User: The target is a thioesterase domain-containing protein.

Target sequence: MTEPLDIAALSGVEQLRLGLKGGFVAPIARTVGFDLTEVEEGRVVFEAVPTAAVYNPLGSVHGGWIATVLDSACGCVVHSTLRSGQTYTTLELKTVFHKALSAGTPVRAEGRIVQAGRRAAFAEADLKGLDGRLYATATSTCLVMER

Starting nanobody sequence: EVQLVESGGGLVQPGGSLRLSCAASGFKFIAKSMSWVRQAPGKGLEWIGRISLYGNTDYNPSLKSLVTISRDNSKNTLYLQMNSLRAEDTATYYCARLWSYLDGEGLEFSLEFEYWGQGTTVTVSS

Computed backbone of the complex, before any changes:
């Protein structure tokens, strides 16, 4: 089902709300398995249940999968603050791994804006289980540009 | 083989209620947000709502007061509860896994069916 809208006229948060209908906003989410599930300006949530297909060779969820989810939470929350006609790109992502994550564990990645400036935006995110257990955190700096 | 099989449709009087079910197999249901869509005779597809992996819901504003989506992950089953049904709710109802994205130029939104079922028909008539 394709929805012909003037996407360029929408704010970033309006664009993201369209994605909530399908649970994805970028092709990488389909590939590695996480869904966008909550959107508001300055706050986004992704949900996922990782499988053994994303394990590292030592038997836990690969740090790269975790970093991908947190990168998406940070980038997406910056996206949620954009005006019509703006775009962004990630300049820096730092991820800290606090606990090993096992396949089958339901997780939430919450992205929050720290500062949305004219040219630079700063975001943070955490990856938690439904019980509140903290698996990882991230910070990110994005460049904001006119399209 | 992915299957989504809807059931629970039928004839119902105006003001009545129905609960539709959707049995899912062939994919990891518990790891996917799921949606309901409908198509009235001679009309286009209408999105009803979605439910996240963990039960958060979002609904078409025009239908929000009439519908409730739930899921039972232990049974791989998605549900649609409909209340206070009206003649205009006559439609074929589909459960679906939807795929959406903005393209790389950021100028076009796509919302596509990744999986959907054959549908179950609801007729609201006296």
């Amino acid at each position: 089902m394709t929805e012909p809208l003037d996407i360029a006229a929408l704010s970033g948060v309006e664009q993201l709300r369209l994605g909530l209908k399908g649970g994805f906003v970028a092709p990488i989410a389909r590939t590695v398995g996480f869904d966008l599930t909550e959107v508001e300006e300055g706050r986004v949530v992704f949900e996922a249940v990782p499988t053994a297909a994303v394990y590292n060779p030592l038997g836990s969820v690969h740090g790269g999968w975790i970093a991908t989810v947190l990168d998406s939470a940070c980038g997406c929350v910056v996206h949620s603050t954009l005006r019509s006609g703006q775009t962004y790109t990630t300049l820096e992502l730092k991820t800290v791994f606090h606990k090993a994550l096992s396949a089958g564990t339901p997780v939430r990645a919450e992205g929050r804006i720290v500062q949305a400036g004219r040219r630079a935006a700063f975001a943070e995110a955490d990856l938690k289980g439904l019980d509140g257990r903290l698996y990882a955190t991230a910070t990110s700096t994005c460049l904001v540009m006119e399209r | 083989e992915v299957q989504l099989v809807e059931s629970g449709g039928g004839l119902v009087q105006p003001g009545g209620s129905l609960r539709l079910s959707c049995a899912a197999s062939g994919f990891k249901f518990i790891a996917k947000s799921m949606s309901w869509v409908r198509q009235a005779p001679g009309k286009g597809l209408e999105w009803i709502g979605r439910i996240s992996l963990y039960g958060n819901t979002d609904y078409n504003p025009s239908l929000k007061s009439l519908v409730t989506i739930s899921r039972d992950n232990s049974k791989n089953t998605l549900y649609l509860q409909m209340n206070s049904l009206r003649a205009e709710d006559t439609a074929t109802y589909y459960c679906a896994r939807l795929w959406s994205y903005l393209d790389g130029e950021g100028l076009e939104f796509s919302l596509e069916f990744e999986y959907w079922g054959q549908g179950t028909t609801v007729t609201v008539s006296s």

All structures and binding outcomes here are computed from modelled interfaces, not measured.

What does Arg97Tyr in the binder's CDR3 do?

Reply: Arg97 forms a salt bridge with target Asp35 and rests against target Phe24. The variant is predicted to bind far more weakly, and no reliable pose emerges. Tyrosine is neutral, so losing the charge pair is a likely cause. The starting sequence remains the working design.

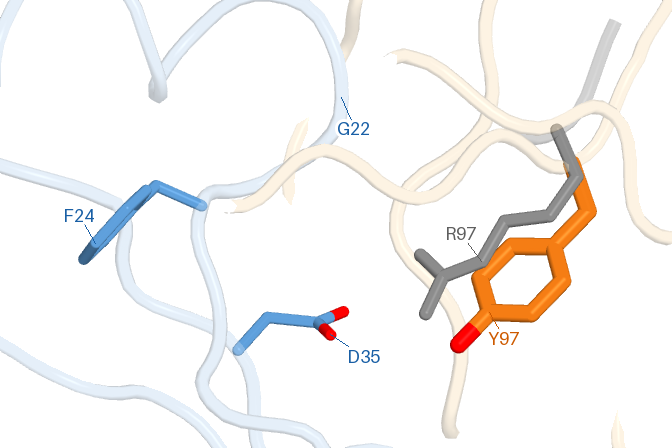
Arg97Tyr is shown with the old side chain in gray, the new one in orange, and target Gly22, Phe24 and Asp35 in blue. Throughout, dashed lines are the polar contacts of just the one model drawn; the description keeps to bonds found in a majority of the models.

User: What about Trp99Ser, in the same loop?

Reply: Trp99 lies against target Phe24, Pro27 and Arg30. Predicted binding is greatly reduced, and the binder cannot be placed with confidence. Serine is probably too small to cover the surface that the indole ring buries, so Trp99 stays.

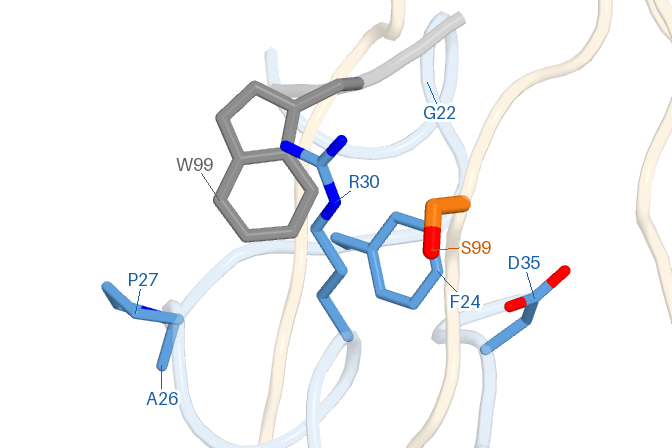
Trp99Ser is overlaid on the earlier pose, near target Phe24, Pro27 and Arg30.

User: How does Gly104Leu fare?

Reply: Gly104, also in CDR3, has no lasting contact with the target. This variant is predicted to bind more tightly and becomes the working design. Leu104 meets target His79, and its backbone hydrogen-bonds to target Arg147. Other contacts shift: binder Trp99 gains target Ala29, for example, while binder Arg97 leaves target Phe24. Leucine may anchor the loop by burying more surface and limiting its flexibility.

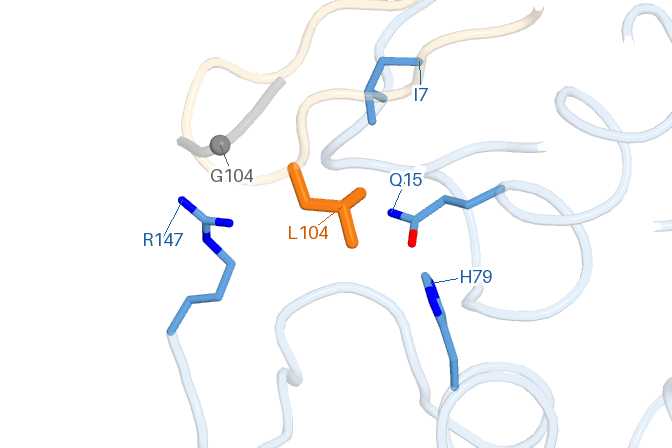
Gly104Leu is shown near target His79 and Arg147, with the old binder overlaid on the new pose.

User: And Leu53Asp/Leu98His?

Reply: Leu53 in CDR2 contacts target Glu47 and Ala48, with a backbone hydrogen bond to Glu47. Leu98 in CDR3 only grazes target Lys21 and Gly22. The calculation strongly disfavors the pair and gives no dependable pose, so both leucines remain. Aspartate could be repelled by Glu47, but neither substitution is tested alone.

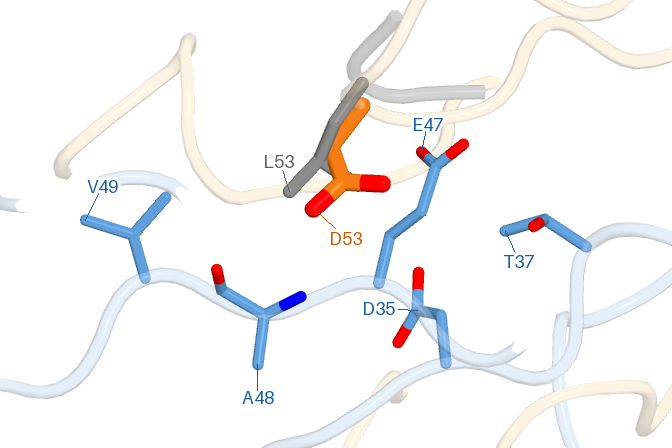
Leu53Asp is overlaid on the earlier pose, beside target Asp35, Glu47 and Ala48.

User: What happens with Phe109Trp?

Reply: Phe109 in CDR3 sits against target Leu18. Predicted binding is essentially unchanged. Tryptophan keeps that contact, reaches target Glu3 and Lys21, and hydrogen-bonds to the Leu18 backbone. The added contacts bring no clear benefit, for reasons the interface does not reveal, and the working design keeps Phe109.

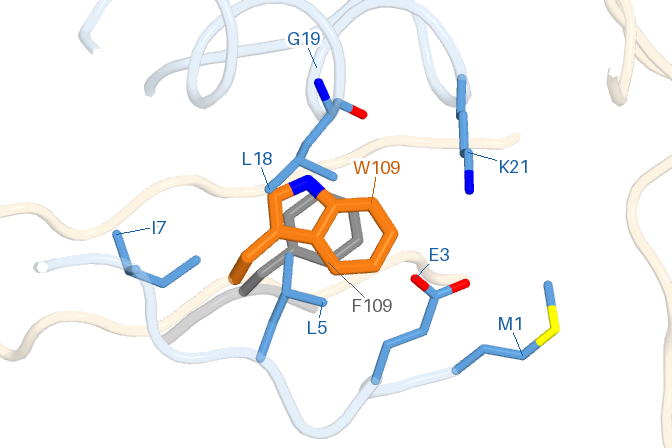
Phe109Trp is shown with target Glu3, Leu18 and Lys21.

User: What does Ser100Tyr do?

Reply: Ser100 in CDR3 nestles against target Gly19 and Gly22, hydrogen-bonding to their backbones. The variant is predicted to bind more weakly and is set aside. Tyrosine touches target Lys21 and Gly22 but lacks those bonds, and binder Leu111 loses contact with Lys21. The ring probably fits poorly so close to the target's main chain.

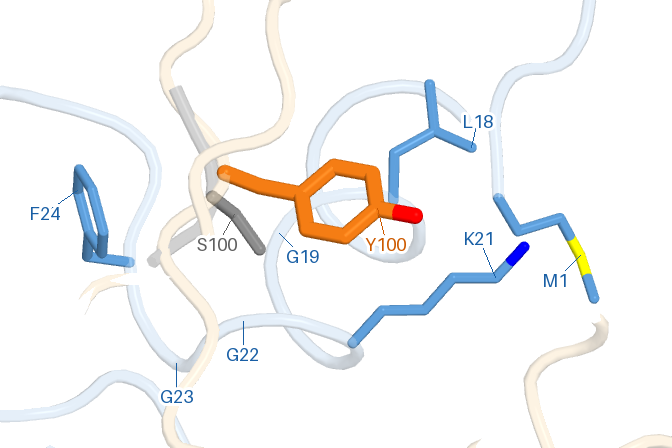
Ser100Tyr is shown with target Gly19, Lys21 and Gly22.

User: How about Leu104Gln?

Reply: Leu104 contacts target His79 and bonds through its backbone to target Arg147. Predicted binding is sharply reduced, with no trustworthy pose, so leucine stays. Glutamine could offer the same backbone bond, which suggests that the nonpolar side chain is what matters here.

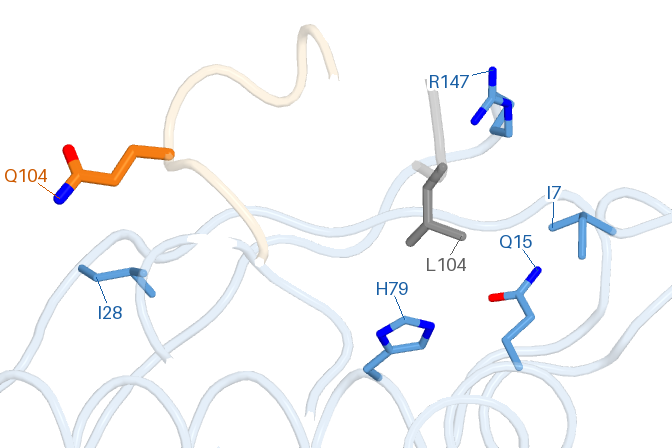
Leu104Gln is overlaid on the earlier pose, near target Ile28, His79 and Arg147.

User: What comes of Ser35Gly/Tyr101Arg?

Reply: Binder Ser35 in CDR1 hydrogen-bonds to the backbone of target Lys21, and Tyr101 in CDR3 leans on target Pro27. The pair is predicted to bind much more weakly and is dropped. Its pose is uncertain. Losing the serine hydroxyl, the ring against proline, or both could be responsible.

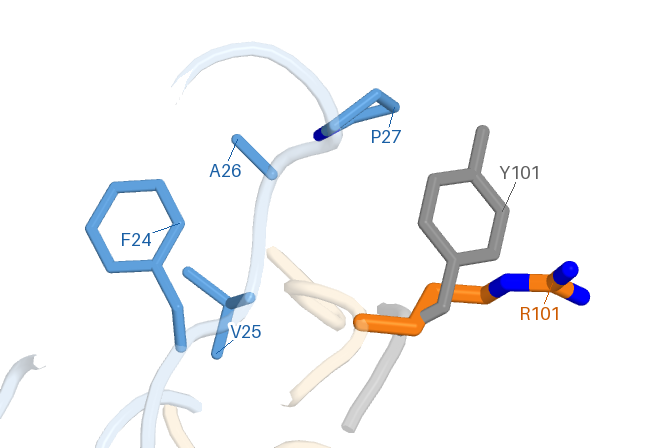
Tyr101Arg is overlaid on the earlier pose, beside target Phe24, Val25 and Pro27.

User: And Ser100Arg/Glu105Asp?

Reply: Ser100 bonds to target Gly19 and Gly22, while Glu105, further along CDR3, just brushes target Arg147. This variant is heavily disfavored by the calculation, with no convincing placement, and the working design stands. Crowding by arginine would fit the tyrosine result at position 100, although Asp105 may contribute.

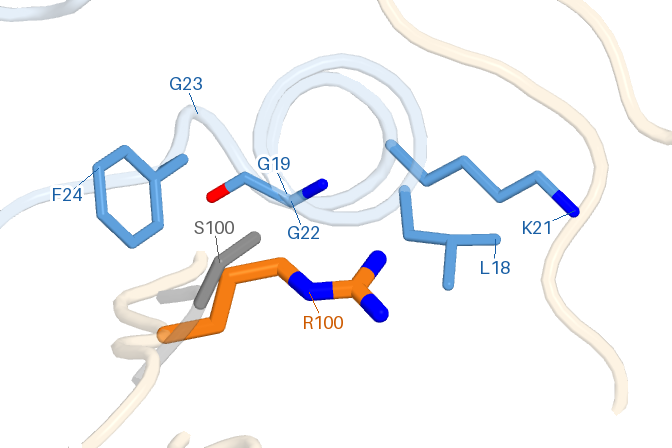
Ser100Arg is shown with target Gly19, Gly22 and Phe24.

User: What about Arg50His/Ser100Met?

Reply: Arg50 in CDR2 touches target Leu20 and Thr37 and hydrogen-bonds to both backbones, while Ser100 lies against the two target glycines. Predicted binding is far weaker and the pose is unresolved, so neither substitution is kept. Histidine may be too short to make arginine's bonds, and methionine too bulky for its site, but the effects cannot be separated.

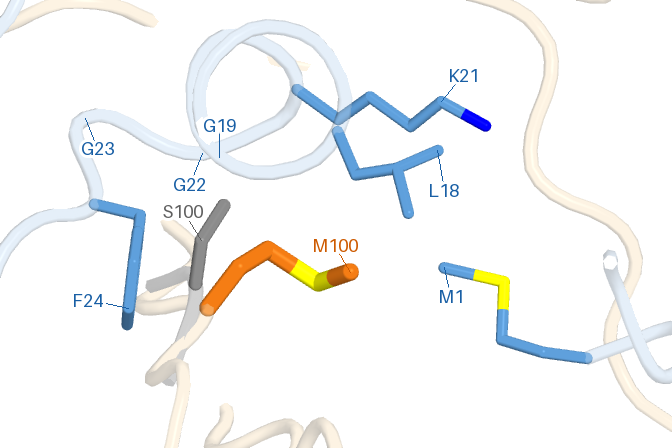
Ser100Met is shown with target Gly19, Lys21 and Gly22.

User: How does Tyr54Trp/Leu107Trp compare?

Reply: Tyr54 in CDR2 lies among target Glu47, Pro106, Val107, Arg108 and Leu130, hydrogen-bonding to the backbones of Pro106 and Val107. Binder Leu107 in CDR3 touches target Ile7 and Ala8. Predicted binding is about the same, so the pair is not adopted. Both tryptophans keep the same neighbors, but the two hydrogen bonds disappear and binder Leu104 loses target His79. Larger rings seem tolerated, though opposing effects could be cancelling.

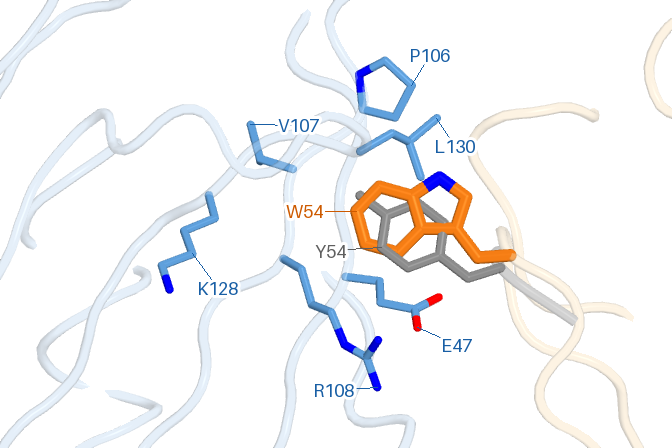
Tyr54Trp is shown with target Glu47, Pro106, Arg108 and Leu130.

User: What does Tyr54Phe do?

Reply: It removes the hydroxyl that bonds to target Pro106 and Val107. Predicted binding is improved, and Phe54 joins Leu104 in the working design. The residue keeps its packing partners and its backbone bond to target Glu47, and adds target Val49. Binder Asn56 also gains a hydrogen bond to Glu47. Perhaps the hydroxyl's bonds do not repay the cost of removing it from water, so a plain ring suits this largely nonpolar patch.

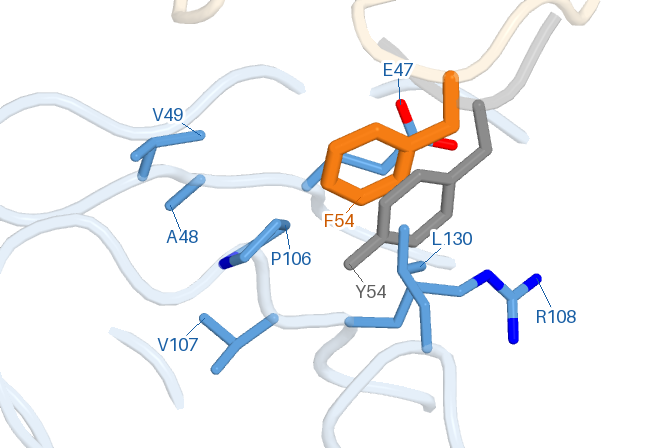
Tyr54Phe is shown with target Glu47, Val49, Pro106 and Val107.

User: And Glu105Lys?

Reply: In the working design, Glu105 hydrogen-bonds to target Arg147 through its backbone. The charge reversal leaves predicted binding about unchanged. Lysine makes the same bond, which probably explains why the side chain matters little. Glu105 is retained.

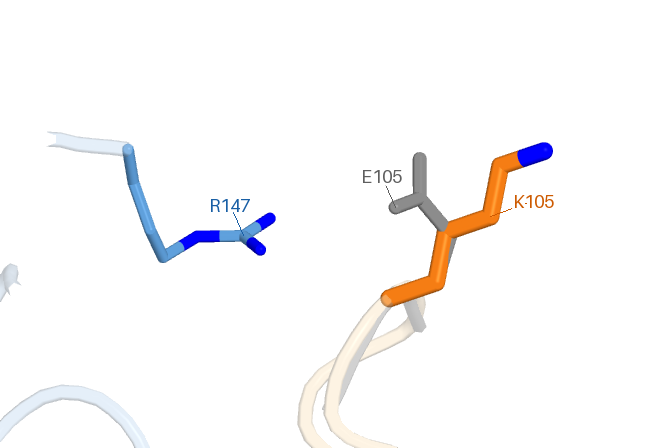
Glu105Lys is shown beside target Arg147.

User: What happens with Lys28Leu?

Reply: Lys28 in CDR1 makes only glancing contact with target Thr51. The calculation has no clear preference, so lysine stays. Leucine's contact is just as marginal, suggesting that this position is too peripheral to contribute much.

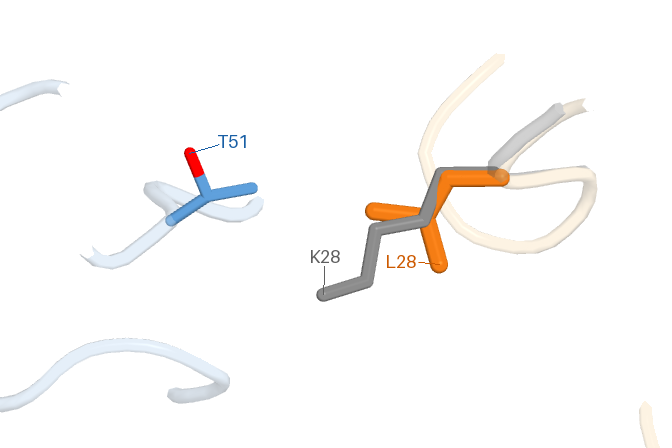
Lys28Leu is shown beside target Thr51.

User: How does Asn56Lys/Ser100Ala fare?

Reply: Asn56 in CDR2 hydrogen-bonds to target Glu38 and Glu47. Ser100 now bonds to the backbone of target Gly19 and touches target Gly22. The variant is predicted to bind more tightly, and both substitutions are carried forward.

Lys56 rests against Glu38 without the former hydrogen bonds. Ala100 fits against target Gly19, Gly22 and Phe24, with a backbone-to-backbone bond to Gly22. Target Arg30 gains a hydrogen bond from binder Tyr101 and a salt bridge with binder Glu112, while binder Arg50 loses some packing. Alanine may let the loop settle closer, and lysine may complement the acidic surface, but neither can be credited alone.

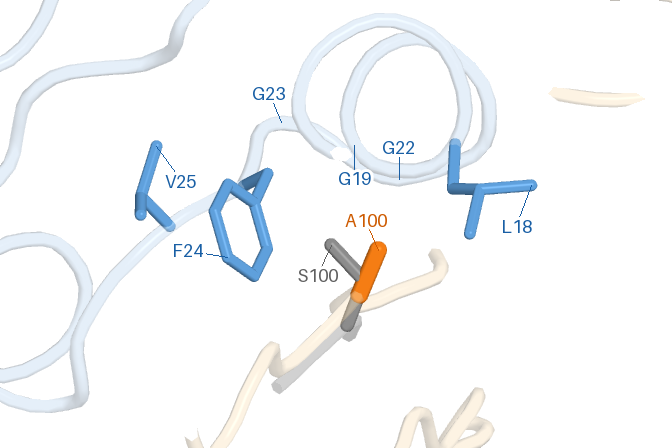
Ser100Ala is shown with target Gly19, Gly22 and Phe24.

User: Which design is best overall?

Reply: It carries Tyr54Phe/Asn56Lys/Ser100Ala/Gly104Leu. Its interface is modelled with confidence, and it is predicted to bind far more tightly than the start.

Final sequence: EVQLVESGGGLVQPGGSLRLSCAASGFKFIAKSMSWVRQAPGKGLEWIGRISLFGKTDYNPSLKSLVTISRDNSKNTLYLQMNSLRAEDTATYYCARLWAYLDLEGLEFSLEFEYWGQGTTVTVSS

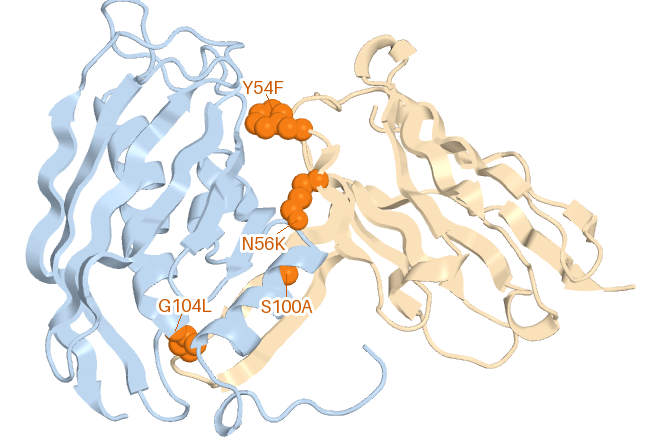
The whole final complex is shown with the target in pale blue, the binder in pale orange, and the side chains that differ from the start as orange spheres.

User: What does this target want from a binder?

Reply: In CDR3, the predictions favor arginine at 97 to pair with target Asp35, a large aromatic at 99 against target Arg30, and nonpolar leucine at 104 beside target His79. They also favor a small residue at 100, against the target's glycine-rich loop. In CDR2, phenylalanine is preferred at 54, in the patch around target Pro106 and Leu130.

Paired substitutions give less certain support for lysine at binder position 56 and for keeping binder Ser35, Arg50, Leu53, Leu98 and Tyr101. The changes tried at binder positions 28, 105, 107 and 109 show no clear predicted gain. The calculations argue against removing the charge at 97, shrinking 99, putting a bulky side chain at 100, or making 104 polar.